# A nanobody against a cyanobacterial FeS cluster biogenesis protein

An arginine projecting from a helix is the landmark of this site, a positive charge beside strands rich in leucine and phenylalanine. It belongs to the target, an FeS cluster biogenesis domain-containing protein from Cyanophyceae.

Target sequence: MIQLTSAAYQEINRLRIRANQPSALCRLDLQPSSCAQWSYLLSLDTVVAEDDEAYCYEGDQGCELRLLVKRDRLDYIRNLKIDFSEDLMGGAFRFDNPLATESCRCGYAFAIR

Starting nanobody (VHH): ELQLVESGGGLVQAGGSLTVSCAASGDLSSAEAVGWSRQAPGKERELVAEIIGRGFLVYADTVKGRFTISRDNAKNTLYLQMNSLKPEDTAMYYCAAEELFPSSGPSDHWGQGTQVTVSG

Folding the sequences together gives this model.
Amino acid sequence: MIQLTSAAYQEINRLRIRANQPSALCRLDLQPSSCAQWSYLLSLDTVVAEDDEAYCYEGDQGCELRLLVKRDRLDYIRNLKIDFSEDLMGGAFRFDNPLATESCRCGYAFAIR
Amino acid sequence: ELQLVESGGGLVQAGGSLTVSCAASGDLSSAEAVGWSRQAPGKERELVAEIIGRGFLVYADTVKGRFTISRDNAKNTLYLQMNSLKPEDTAMYYCAAEELFPSSGPSDHWGQGTQVTVSG
């Protein structure tokens, strides 16, 4: 199961509102990285595809945020924890991937043997 | 102070492709968000594409699947690759950036714009 902390949930919700897409789905994808094997990529989406796995994050009224991940990516990120923190350079999502054997200093890239 | 200069606009036929660029005088990686907006004559300015933070991407529904935003930090340049262009994409395209410590205002920085005209 992919975990979102309260801080990450709130930041994704802020970004949905900022984009005037308050009901948008959030997509987590992996793309090749120059820093490591893969980079995490978050985006807003409106469509669930047949090859998506959806995770539901609850608010007061049931499922308020859905996170989409392609099923063939799950072996790389099972039990990933997504957090958000602010620092002097602004806010950043943090990715804690139990399966990763390497992570870049930037926090957005990882590798698995 | 961050300054933004757009280039790469022009006349292109429907179905064609074009890349617009935005050169920055300051460090784009320190901005909370960088992106592209557009304004057609008689219409309100609209967001086209945006990179928020280090890689959260937002696209307008009208351009999803056709446009790709990217950033080259080494060249301090923001790009918008536009494919499958339609006459409805005709507009002035503006590069914009939002500073990390604004007093909660909207984006503080805009370029002068580059015109994209799609015929046919």
């Amino acid at each position: 199961m992919i975990q979102l902390t309260s801080a990450a949930y709130q930041e994704i919700n802020r970004l949905r509102i900022r984009a005037n897409q308050p009901s948008a789905l959030c997509r987590l994808d992996l793309q090749p990285s120059s820093c490591a094997q893969w980079s995490y990529l978050l985006s807003l989406d409106t469509v669930v595809a047949e090859d998506d796995e959806a995770y539901c994050y609850e608010g007061d009224q049931g499922c308020e945020l859905r996170l989409l991940v392609k099923r063939d990516r799950l072996d790389y990120i099972r039990n990933l924890k997504i957090d958000f923190s602010e620092d002097l350079m602004g806010g950043a999502f943090r990715f804690d991937n139990p399966l990763a054997t390497e992570s870049c200093r930037c926090g957005y890239a990882f590798a698995i043997r | 102070e961050l300054q933004l200069v757009e280039s790469g606009g022009g006349l292109v036929q429907a179905g064609g492709s074009l890349t617009v660029s935005c050169a920055a005088s300051g460090d784009l990686s320190s901005a909370e968000a960088v992106g592209w907006s557009r304004q057609a004559p008689g219409k309100e300015r609209e967001l086209v594409a945006e990179i928020i933070g280090r890689g959260f991407l937002v696209y307008a529904d009208t351009v999803k699947g056709r446009f790709t935003i990217s950033r080259d930090n080494a060249k301090n340049t923001l790009y918008l690759q536009m494919n499958s262009l339609k006459p409805e994409d005709t507009a002035m395209y503006y590069c914009a950036a939002e500073e990390l410590f604004p007093s909660s205002g909207p984006s503080d920085h805009w370029g002068q714009g580059t015109q994209v005209t799609v015929s046919g």

Numbering runs sequentially along each chain, with no antibody scheme, which makes that arginine Arg18. Each design is compared with the baseline, the best design up to that point. All structures and outcomes here are computed, not measured, with each effect judged at the modelled interface.

## CDR2 and the target's helix and strands

The first design carries I52D in CDR2 and gives a predicted loss. Neither it nor the starting nanobody is placed reliably on the target, so contacts cannot explain the cost of exchanging a hydrocarbon side chain for a short acid.

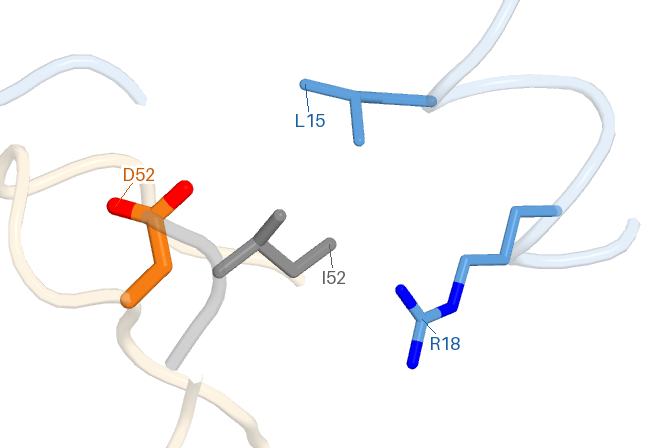
I52D beside target Leu15 and Arg18, with the old side chain in gray, the new one in orange and target residues in blue. The close-ups each come from a single predicted structure, whose polar contacts are dashed; the text counts only contacts that most of the models share.

L57A, also in CDR2, is a predicted loss too. Alanine removes most of the leucine side chain, but the binding mode remains too uncertain to say what is given up.

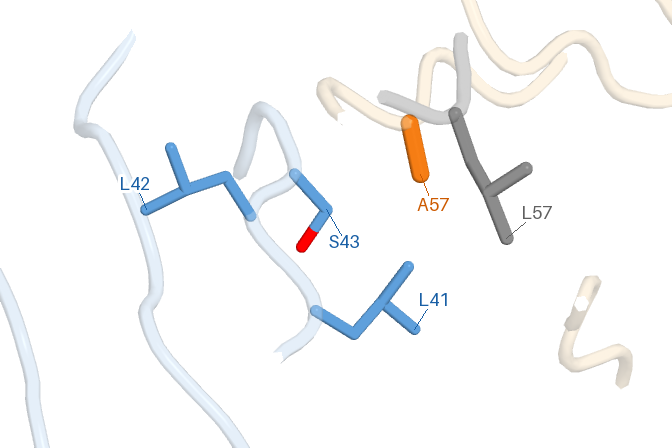
L57A with target Leu41, Leu42 and Ser43.

With L57Q, the result is again a predicted loss. Glutamine is polar and of roughly leucine's size, but this model offers no dependable contacts either. The starting sequence remains the baseline.

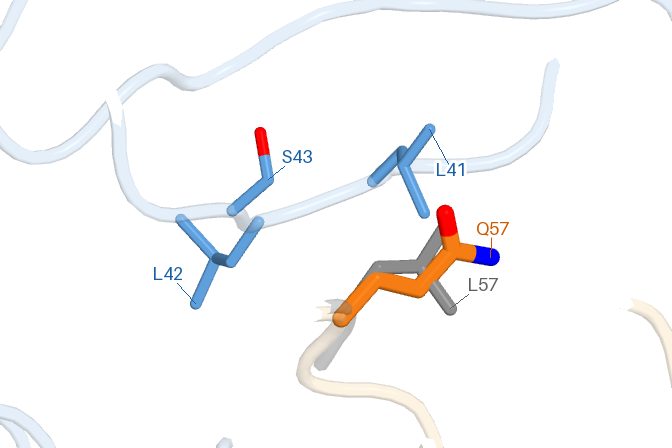
L57Q with target Leu41, Leu42 and Ser43.

G55M in CDR2 brings a predicted gain and becomes the baseline. The nanobody now has a defined position, with Met55 lying against target Leu41, Leu42, Phe93, Phe95 and Tyr108 and making a backbone hydrogen bond to Leu42. A flexible, nonpolar side chain plausibly fills space among these leucines and rings that glycine leaves empty.

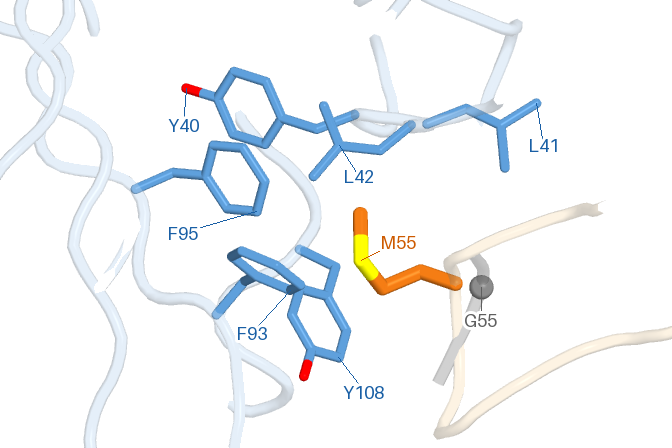
G55M among target Tyr40, Leu41, Leu42, Phe93, Phe95 and Tyr108.

Pairing E50H with L57I in CDR2 produces a predicted loss. In the baseline, Glu50 forms a salt bridge with target Arg18, while Leu57 rests on target Leu41 and pairs its backbone with Leu42. The new design has no reliable placement. Either the missing negative charge or isoleucine's branch near the backbone could be responsible.

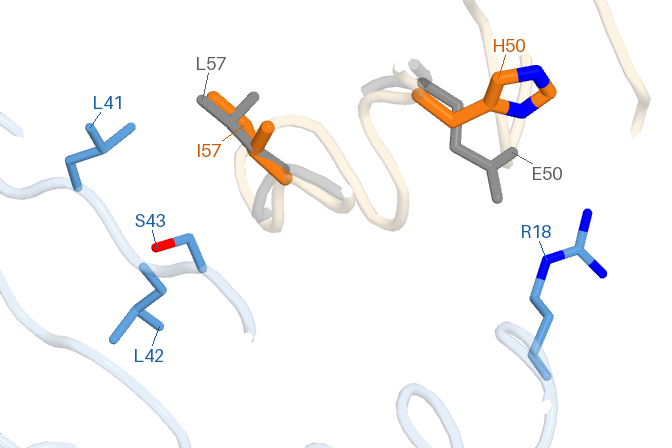
E50H and L57I with target Arg18, Leu41, Leu42 and Ser43.

## CDR1 and CDR2 around the helix

S29Y in CDR1 and V58L in CDR2 together yield a predicted loss. Ser29 only grazes target Met89, and Tyr29 only grazes target Tyr108. Leu58 keeps valine's contact with target Ala19 and adds Leu44, while binder Phe56 picks up target Cys26 and Ser43. These added contacts do not explain the loss.

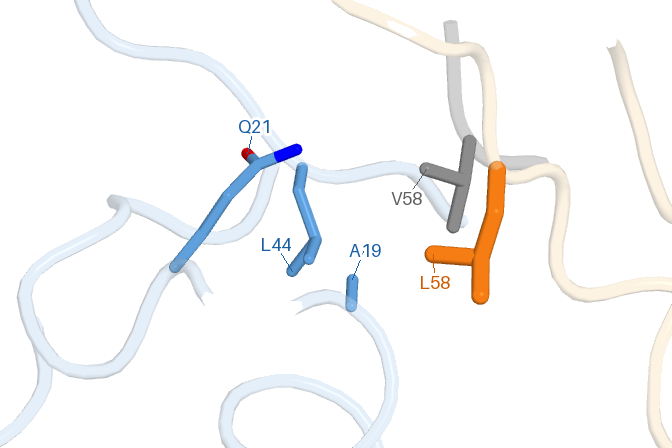
V58L with target Ala19, Gln21 and Leu44.

The CDR2 combination of I52M and F56V gives a large predicted loss. Baseline Ile52 leans on Leu15 and Arg18 of the target helix, and Phe56 sits among target Leu15, Leu42, Leu44 and Phe93. After the substitutions, the model no longer settles on a binding mode. Valine may be too small to bridge helix and strands, though its effect cannot be separated from methionine's.

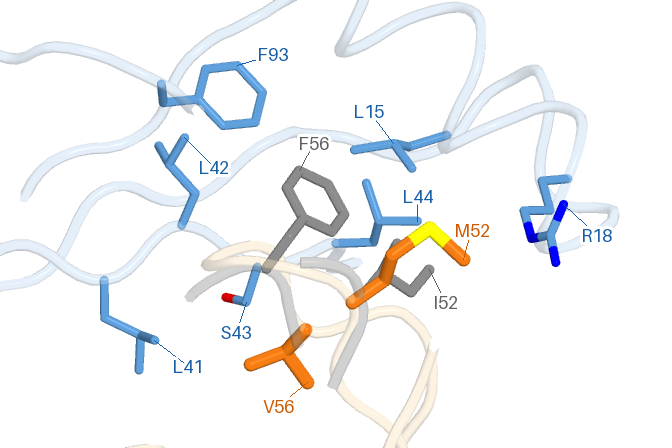
I52M and F56V with target Leu15, Arg18, Leu42, Leu44 and Phe93.

E32Y in CDR1 yields a predicted gain and joins G55M in the baseline. Glu32 makes only marginal contact with target Arg14 and Arg18, whereas Tyr32 hydrogen-bonds to target Glu11 and lies against it, Phe84 and Gly91. The ring probably helps by burying surface while offering a polar tip. Elsewhere, binder Phe56 adds target Cys26 and Ser43, binder Val58 shifts from target Ala19 to Leu44, and binder Lys64 loses its hydrogen bond to the Leu44 backbone.

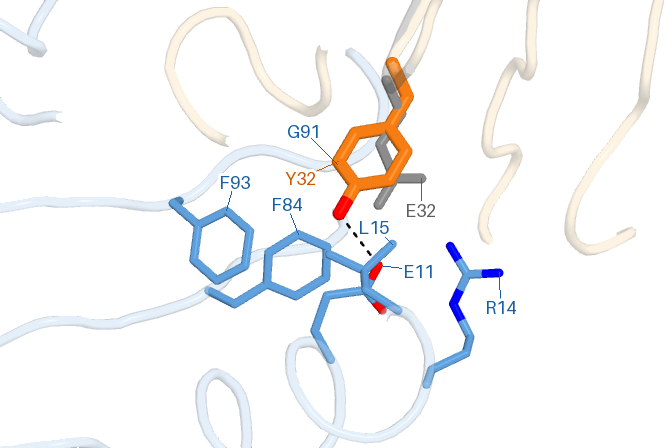
E32Y, with the old binder laid onto the new pose, near target Glu11, Arg14, Phe84 and Gly91.

## The helix face at Leu15 and Arg18

For I52W, the prediction is a large loss. Ile52 contacts target Leu15 in this baseline, and tryptophan extends to Arg14 and Arg18 as well, but binder Met55 loses its packing against target Leu42. The bulky ring may disturb the seating of the rest of CDR2.

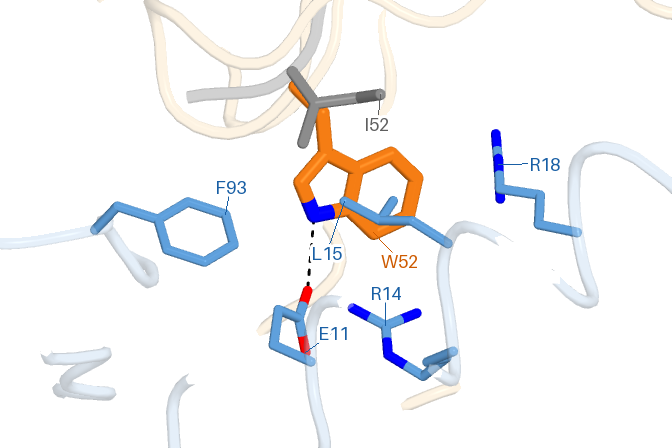
I52W with target Glu11, Arg14, Leu15, Arg18 and Phe93.

I52E also comes out as a large predicted loss. Glu52 retains the contact with target Leu15 and forms salt bridges with Arg14 and Arg18, and binder Tyr32 gains a hydrogen bond to Arg14. However, the new acid lies close to target Glu11. That repulsion, with the cost of putting a charge against a leucine, probably outweighs the salt bridges.

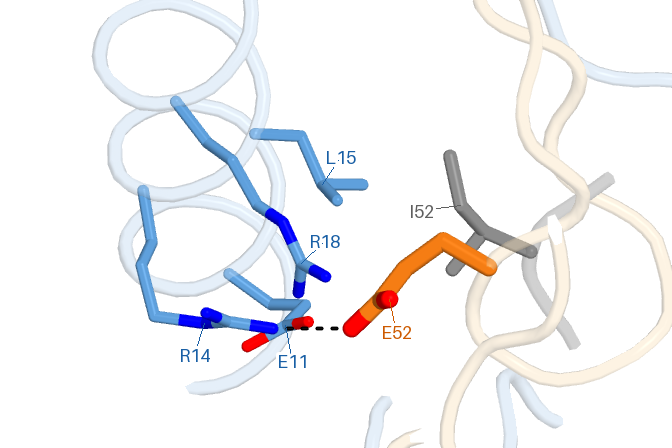
I52E with target Glu11, Arg14, Leu15 and Arg18.

Combining I52H and L57Q leads to a predicted loss. His52 keeps target Leu15 and adds packing and a hydrogen bond with Arg18, while Gln57 preserves leucine's contacts with target Leu41 and Leu42. Binder Lys64 regains its bond to target Leu44, and binder Phe101 reaches target Phe84 and Gly90, but Met55 loses its backbone bond to target Leu42. The broken bond or the added polarity against leucines may be the cost, and neither substitution can be singled out.

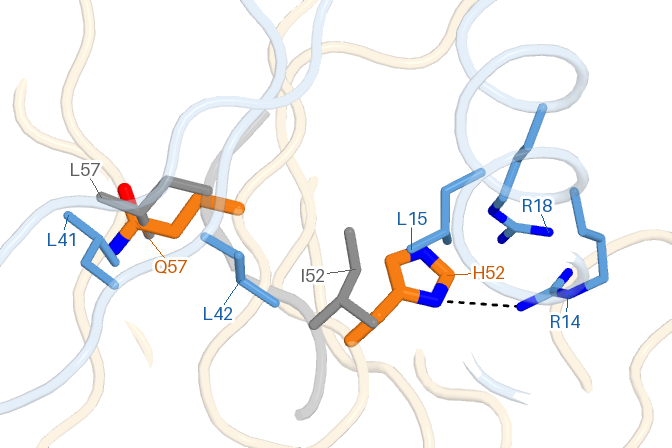
I52H and L57Q with target Arg14, Leu15, Arg18, Leu41 and Leu42.

## The Leu41 to Leu44 strand and nearby loops

F56A in CDR2 with L100P in CDR3 results in a large predicted loss. Baseline Phe56 contacts target Leu15, Cys26, Leu42, Ser43, Leu44 and Phe93, whereas Leu100 just brushes the target helix and residues from Phe84 to Gly91. The new complex is too uncertain to read. Removal of the well-packed ring is the likelier cause, but the pair does not isolate it.

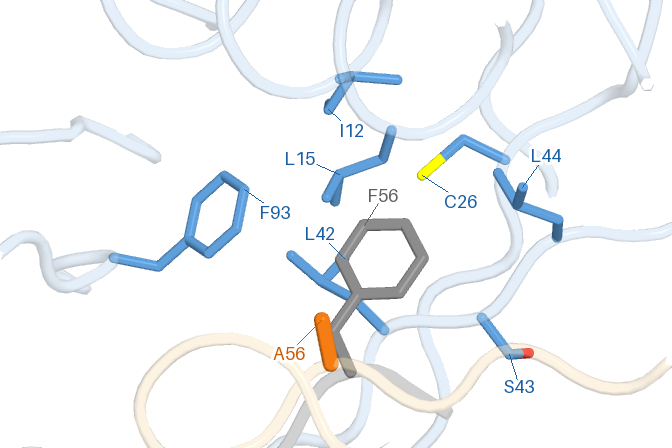
F56A with target Ile12, Leu15, Cys26, Leu42, Ser43, Leu44 and Phe93.

L57P gives a large predicted loss. Leu57 rests on target Leu41 and shares a backbone hydrogen bond with Leu42, and with proline no convincing placement survives. Proline lacks an amide hydrogen and restricts the backbone, which probably prevents pairing with this strand.

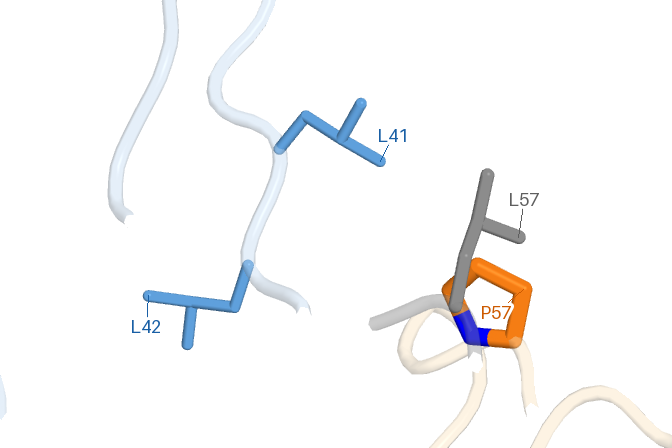
L57P with target Leu41 and Leu42.

At the next position, V58W is likewise a large predicted loss. Val58 lies against target Leu44, while the tryptophan design cannot be positioned with confidence. Room appears limited here, which would also fit the earlier loss from the pair containing V58L.

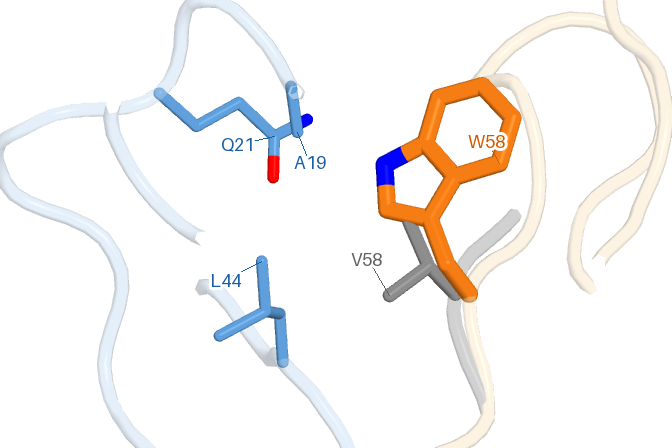
V58W with target Ala19, Gln21 and Leu44.

R54G in CDR2 with L100P in CDR3 produces a predicted gain, and both enter the baseline. Gly54 gives up arginine's contact with target Tyr108 and makes no steady contact of its own. Pro100 exchanges leucine's glancing contacts for packing against target Met89.

The interface also adjusts elsewhere. Binder Leu57 adds a backbone hydrogen bond to target Leu44, and Ile52 meets target Arg18. Binder Tyr32 moves its hydrogen bond from target Glu11 to Arg14 and leaves Phe84 and Gly91. Glycine may ease the CDR2 turn, or proline may steady CDR3, but the gain belongs to the pair.

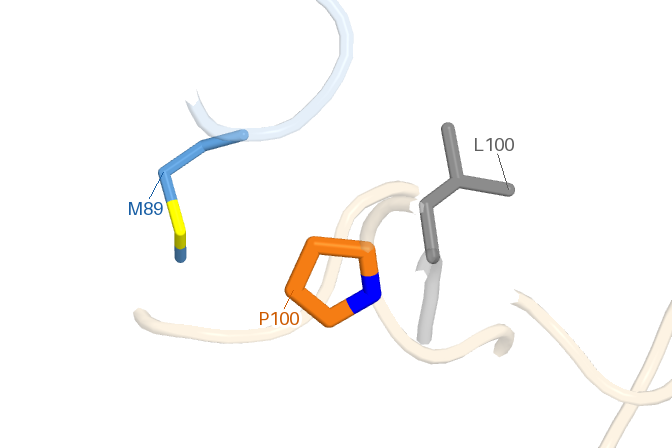
L100P, with the old binder laid onto the new pose, beside target Met89.

## The hydrophobic surface around Phe93

With M55Y, the design shows a large predicted loss. Tyr55 keeps the backbone bond to target Leu42 and the contacts with Phe93, Phe95 and Tyr108, and even adds a hydrogen bond to the Phe93 backbone. It loses methionine's packing against Leu42, suggesting that a rigid ring follows this surface less well than a flexible chain.

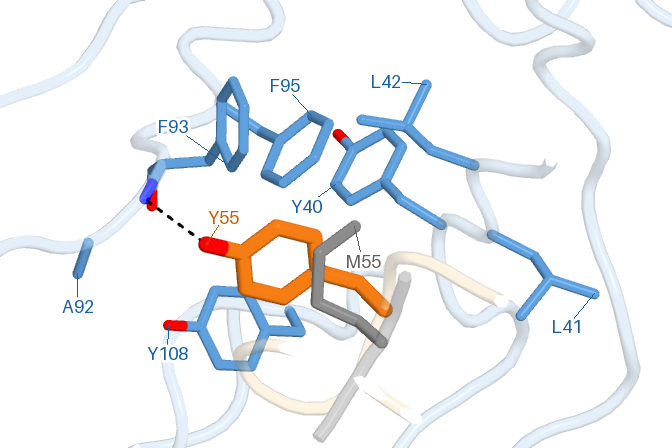
M55Y among target Leu41, Leu42, Phe93, Phe95 and Tyr108.

F56Y brings a large predicted loss. Phe56 is surrounded by target Leu15, Leu42, Leu44 and Phe93, and the tyrosine design has no dependable binding mode. The only difference is a hydroxyl, which probably finds neither room nor a polar partner there.

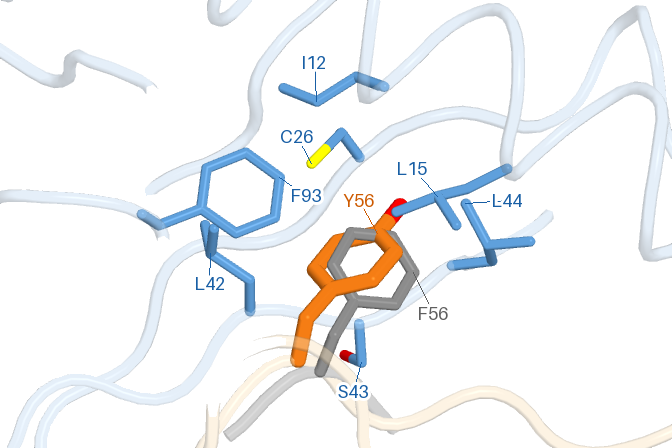
F56Y among target Ile12, Leu15, Cys26, Leu42, Leu44 and Phe93.

## The interface as a whole

The best design of the series carries E32Y, R54G, G55M and L100P. It represents a large predicted gain over the start, and its interface is modelled with moderate confidence.

Its sequence: ELQLVESGGGLVQAGGSLTVSCAASGDLSSAYAVGWSRQAPGKERELVAEIIGGMFLVYADTVKGRFTISRDNAKNTLYLQMNSLKPEDTAMYYCAAEEPFPSSGPSDHWGQGTQVTVSG

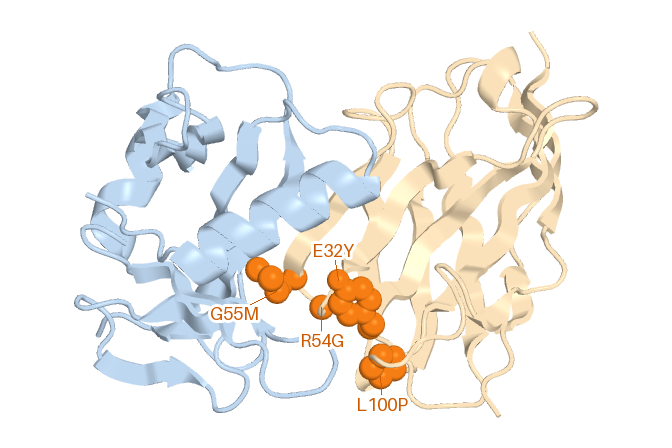
The whole complex, with the target in pale blue, the binder in pale orange and side chains that differ from the start as orange spheres.

The predictions favor a binder whose CDR2 pairs with the target strand at Leu42 and Leu44, through the backbones of binder residues 55 and 57, and covers the adjacent hydrophobic surface. On the binder, that means a compact nonpolar isoleucine at 52, a flexible methionine at 55, phenylalanine at 56, leucine at 57 and a small valine at 58.

Around this core, the favored design meets target Arg18 with two acids, Glu50 and Glu98, and hydrogen-bonds to the helix through Tyr32. The backbone of binder Tyr59 bonds to target Gln21, although positions 59 and 98 are never varied. Binder Gly54 and Pro100 are supported only as a pair.

The predictions argue against an acid or a bulky ring at binder position 52, tyrosine at 55 or 56, proline or a small or polar side chain at 57, and tryptophan at 58. In CDR2, they favor close nonpolar fit and intact backbone pairing over extra side-chain hydrogen bonds or salt bridges.